Editing a minibinder against Protein yippee-like

The binder covers a patch of Protein yippee-like made of an exposed strand, the loop that follows it and a second loop nearby, where hydrophobic side chains sit among arginines. The binder has 65 residues, with a short strand and a loop lying between two helices. All structures and binding effects here come from computational prediction, and none from laboratory measurement.

Target sequence: MANNSKQGKTSKDEEGPTPPHQVYLNGDQVYTCSGCHTHLAKNDDIISKGFQGRHGRAYLFKAVHNIRLGPKEDRVLMTGLHSVADISCIVCSGVVGWVYIYAFEDSQKYKEGKYIVEKAKISKENFWVQRT

Starting binder: GLSKKEQKAFRAEIAALEKEVARLAKENGLTFQPADVPVSVPLPDQVGMAKKHIRKLREMQAAAQ

At the start, the binder's strand pairs with the target's at V76, and the binder's loop makes backbone hydrogen bonds to target M78, Q52 and G50. Each design is compared with the baseline, the best binder up to that point.

Design 1. F10Y adds a hydroxyl in the binder's first helix, where F10 has no lasting contact with the target. For binding, the edit is predicted to be neutral. Y10 also stays clear of the target, which probably explains the result. The starting binder remains the baseline.

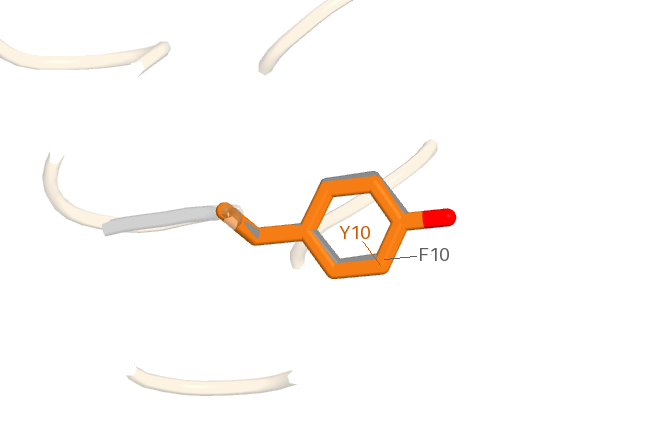
F10Y, with the old binder laid onto the new pose, the old side chain gray and the new one orange; target residues, blue in close-ups, are too distant to appear. Each close-up shows one of several predicted models, with close polar atoms joined by dashes; the discussion ignores those that don't recur across predictions.

Design 2. E18K reverses a charge in the first helix, where E18 only grazes target M78. This variant's predicted binding is stronger than the baseline's. K18 rests against M78, and its long hydrocarbon stem may suit methionine better than a carboxylate does. E18K is carried forward.

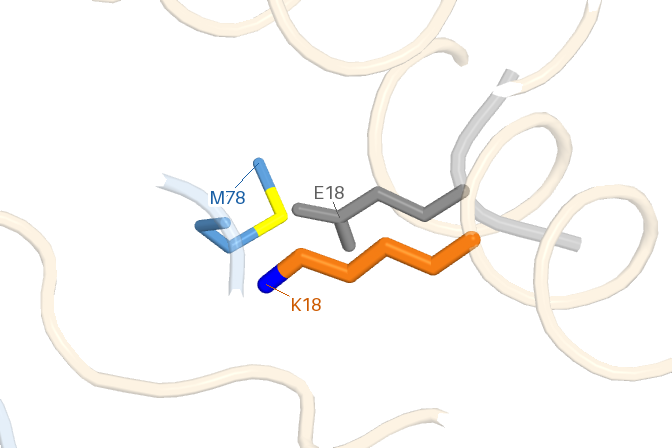
E18K beside target M78.

Design 3. A35V+P38A alters the binder's loop. A35 lies against target G53, R54 and W98 and makes a backbone hydrogen bond to M78, while P38 brushes G50, F51 and T79. Following these edits, the complex shows severely impaired predicted binding. The model finds no reliable placement for the binder. Valine may crowd the alanine's site, or losing proline may loosen the loop. Both edits are dropped.

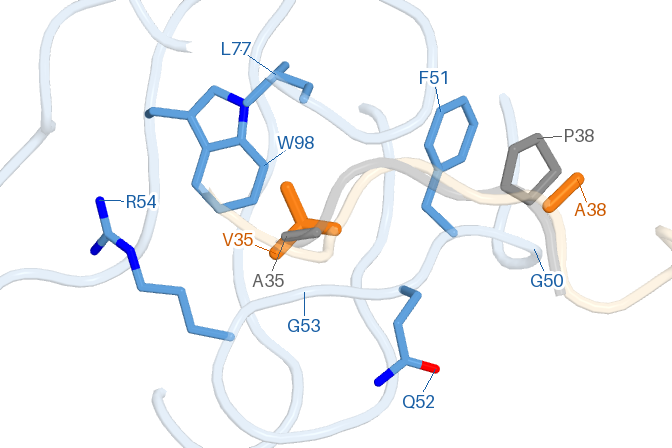
A35V+P38A with target G50, F51, G53, R54 and W98.

Design 4. A50L enlarges a residue in the second helix that has no persistent target contact. The modelled interaction gains strength over the baseline. L50 reaches target M78, while binder M49 loses its contact there. Leucine plausibly gives the methionine a better hydrophobic partner. A50L joins E18K in the baseline.

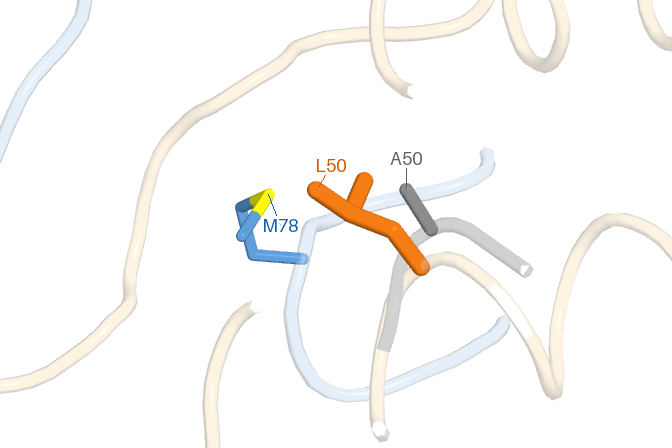
A50L beside target M78.

Design 5. Q33L replaces a glutamine in the binder's strand that hydrogen bonds to target R54 and R75, lies against both and L77, and pairs with the V76 backbone. The predicted effect on binding is neutral. L33 keeps the pairing and contacts R54, L77 and W98, so hydrophobic burial may offset the lost side-chain hydrogen bonds. Q33 stays.

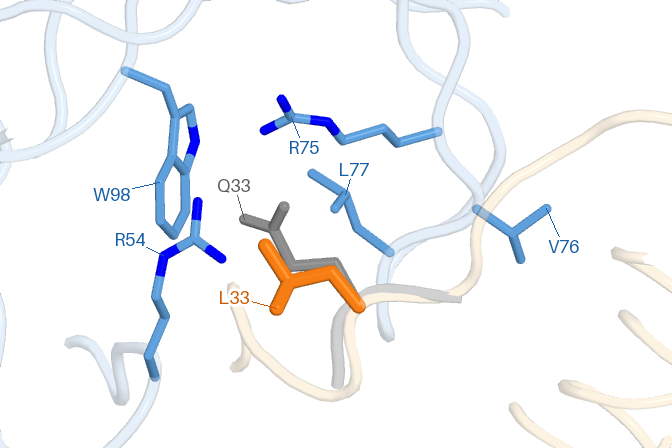
Q33L among target R54, R75, L77 and W98.

Design 6. D36E+L50A lengthens a loop acid and removes the leucine on target M78. D36 forms a salt bridge with target K111, hydrogen bonds to T79 and the Q52 and M78 backbones, and touches L77 and Y100. Predicted binding is weaker than the baseline's. E36 keeps the salt bridge but loses the backbone bonds, binder A35 loses its bond to M78, and A50 hardly reaches that methionine. The longer acid may displace the loop, though undoing A50L could itself explain the decline. Neither edit is kept.

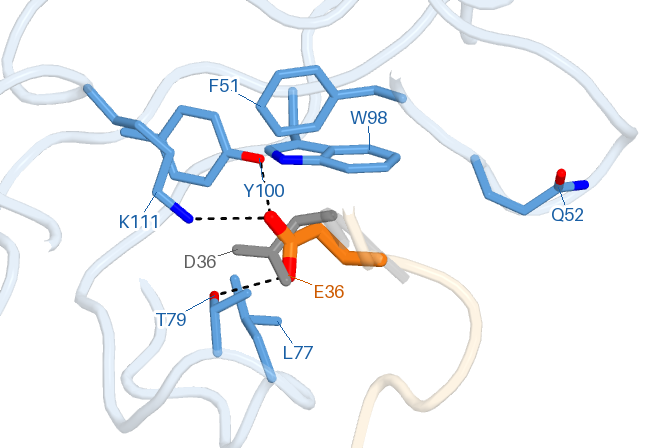
D36E with target Q52, T79, Y100 and K111.

Design 7. A35K+D36P replaces the alanine against target G53 and W98 and the aspartate that engages T79 and K111. The complex is predicted to bind far more weakly. No dependable pose emerges. Lysine may be too large and too positive near target R54, and proline has neither a charge nor a backbone NH, so either could be responsible. The baseline stands.

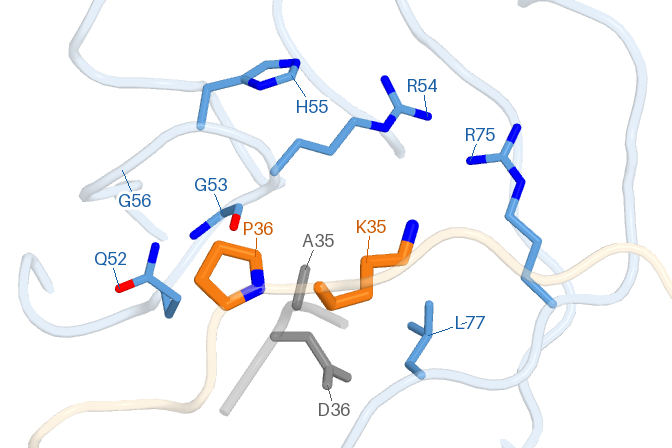
A35K+D36P laid onto the earlier design's pose, near target Q52, G53, R54 and L77.

Design 8. Q33R puts a positive charge where glutamine hydrogen bonds to target R54 and R75. The computed interaction loses a great deal of strength against the baseline. The binder's position becomes uncertain, leaving no contacts to interpret. Since neutral leucine is tolerated here, repulsion from the two arginines is a likelier cause than lost hydrogen bonds. The edit is dropped.

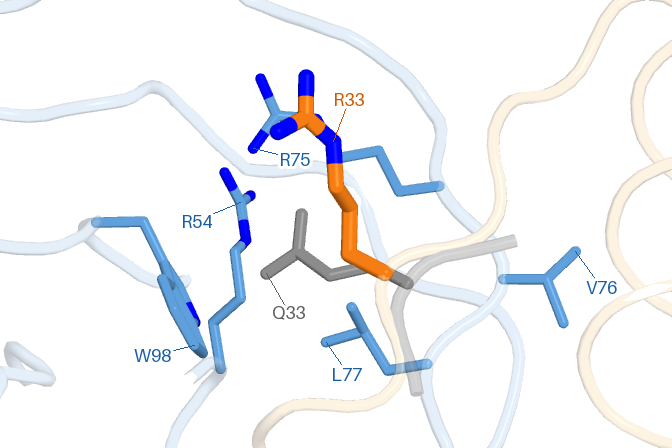
Q33R near target R54, R75 and L77.

Design 9. F32P+K56I replaces the strand phenylalanine lying on target V76 and M78 and the second-helix lysine that forms a salt bridge with E105. For binding, the pair is predicted to be highly detrimental. P32 only skims V76, and I56 scarcely reaches E105. Proline removes the aromatic ring and fits strands poorly, but the lost salt bridge may also contribute. Both edits are dropped.

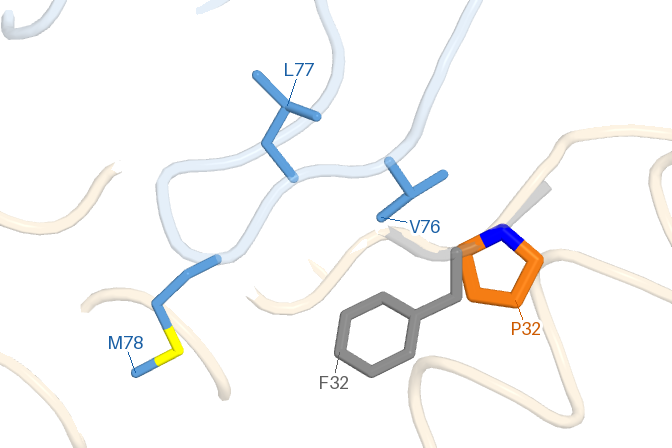
F32P with target V76, L77 and M78.

Design 10. A22D+H53N edits both helices. A22 has no regular target contact, while H53 touches target V76 and G80 and hydrogen bonds to the backbones of L77 and M78. This variant's predicted binding is much stronger than the baseline's. D22 stays off the target, and N53 keeps the V76 contact and both bonds, while binder F32 loses contact with M78. The compact amide may fit the backbone better, but the contacts do not explain so large a gain, and neither edit is tested alone. Both enter the baseline.

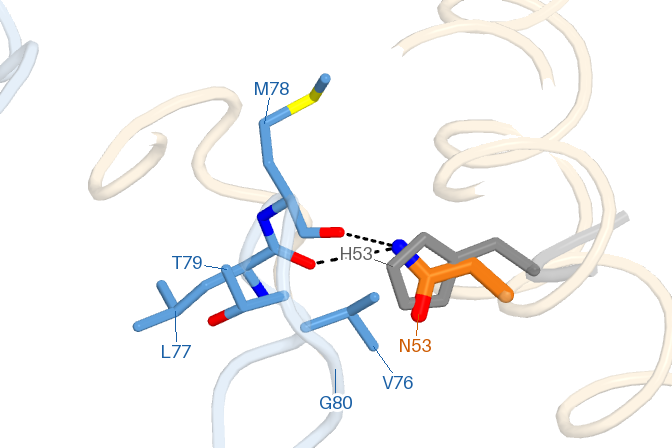
H53N with target V76, L77, M78 and G80.

Design 11. D36N neutralizes the aspartate that pairs with target K111 and hydrogen bonds to T79 and Q52. Following the edit, the complex shows impaired predicted binding. N36 touches L77 and hydrogen bonds to Y100, but the salt bridge and the T79 and Q52 bonds disappear, as does the bond from binder A35 to M78. With size nearly unchanged, the charge appears to help anchor the loop. D36 stays.

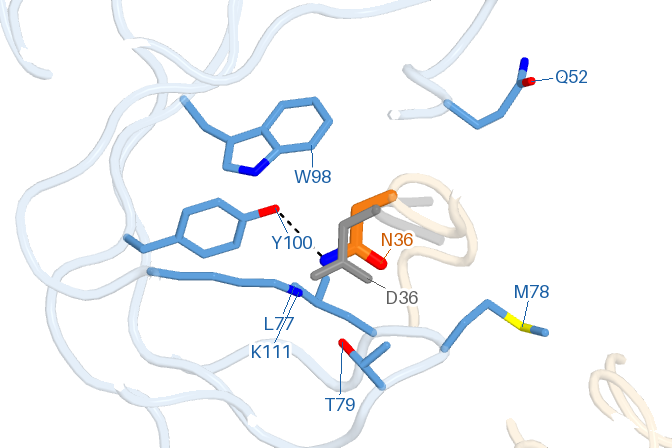
D36N with target Q52, T79, Y100 and K111.

Design 12. A25G+Q33H changes a first-helix alanine in glancing contact with target V76 and the glutamine bonded to R54 and R75. The modelled interaction loses strength against the baseline. G25 leaves the target, and H33 keeps the hydrogen bond to R54 but loses the one to R75. Glycine may destabilize the helix, or the rigid ring may fit less well between the arginines. Neither edit is kept.

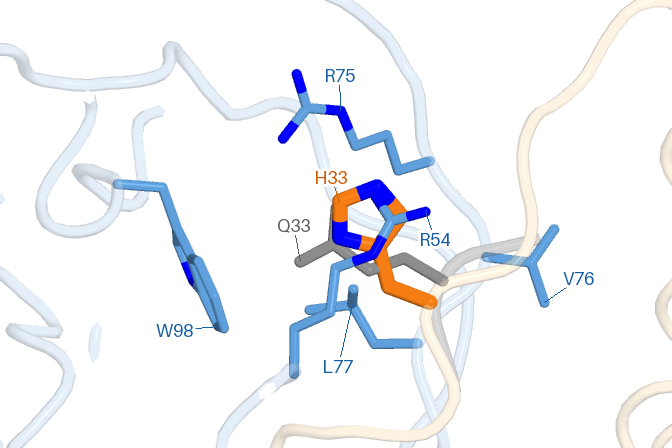
Q33H with target R54, R75, V76 and L77.

Design 13. V37I+K56P enlarges a loop valine that touches target Q52 and M78 and bonds to the Q52 backbone, and replaces a lysine now only marginally in contact with E105. The pair is predicted to be detrimental to binding. I37 keeps the bond and the M78 contact but no longer rests on Q52. P56 is off the target, and binder K52 loses its salt bridge to E105. Proline may distort the second helix, although isoleucine could share the blame. The baseline is unchanged.

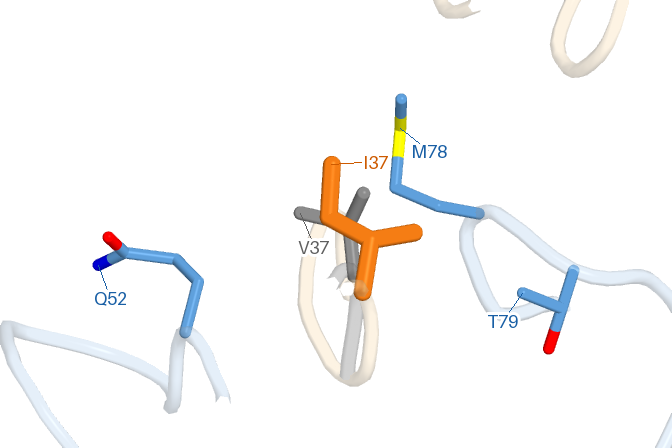
V37I with target Q52, M78 and T79.

Design 14. F32L trims the aromatic side chain resting on target V76. Predicted binding is far weaker than the baseline's. L32 still touches V76 and binder L57 now does too, so the contacts offer no clear explanation. The ring may brace the binder's strand against its own helices, which would also fit the result with proline. F32 stays.

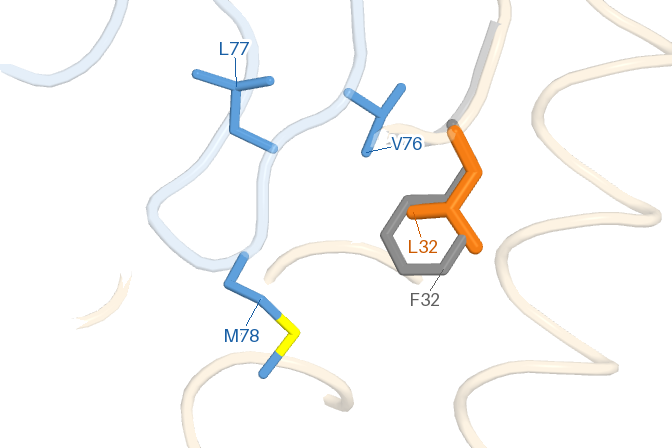
F32L with target V76, L77 and M78.

Design 15. K56M removes the charge from a lysine at the fringe of target E105. Following the edit, the complex shows essentially unchanged predicted binding. M56 settles against V76 and L81, so added hydrophobic contact here seems to bring little net benefit. The baseline keeps K56.

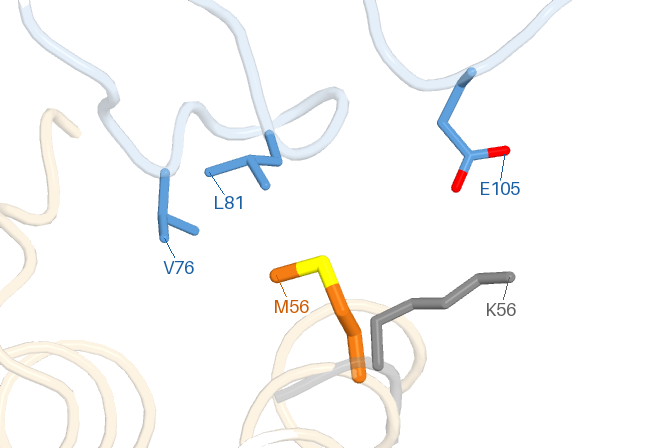
K56M with target V76, L81 and E105.

Design 16. Q33K+A35L replaces the glutamine bonded to target R54 and R75 and the alanine against G53 and W98. The computed interaction falls far below the baseline in strength. K33 retains only the backbone pairing with V76. L35 keeps the alanine's contacts and adds R54, while binder D36 loses Y100 and V39 loses F51. Charge repulsion at 33 and crowding at 35 are both plausible. Both edits are dropped.

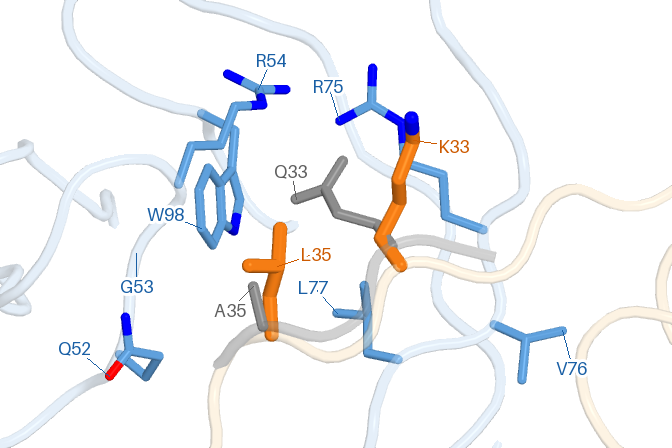
Q33K+A35L with target G53, R54, R75 and W98.

The best binder overall is design 10, carrying E18K+A22D+A50L+H53N. It is predicted to bind far better than the starting binder, with a confidently modelled interface.

Final binder: GLSKKEQKAFRAEIAALKKEVDRLAKENGLTFQPADVPVSVPLPDQVGMLKKNIRKLREMQAAAQ

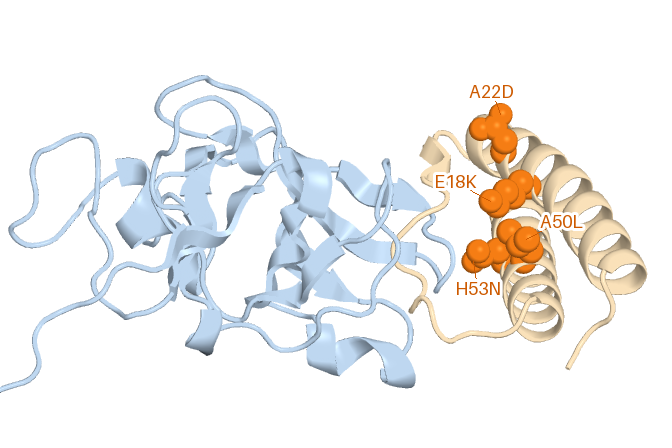
The final complex, with the target pale blue, the binder pale orange and side chains that differ from the start as orange spheres.

For this target, the predictions favor a binder whose backbone follows the exposed strand and loops, with positions 31 and 33 bonded to target V76, 35 to M78, 36 and 37 to Q52, and 39 to G50. Along this stretch they favor phenylalanine at 32, uncharged glutamine or leucine at 33 beside the target's arginines, and aspartate at 36 facing target T79 and K111. Alanine looks safest at 35, although larger residues are only tried alongside other edits.

From the helices, the predictions favor side chains long enough to reach target M78, namely lysine at 18 and leucine at 50. They also favor asparagine at 53, against the target's L77 and M78 backbone, in combination with aspartate at 22. Position 10 accepts tyrosine, and 56 accepts methionine, without predicted gain.

The predictions argue against positive charge at 33, loss of the ring at 32 and loss of the charge at 36. Less certainly, because the evidence comes from paired edits, they also disfavor bulk at 35 and new prolines at 32, 36 or 56.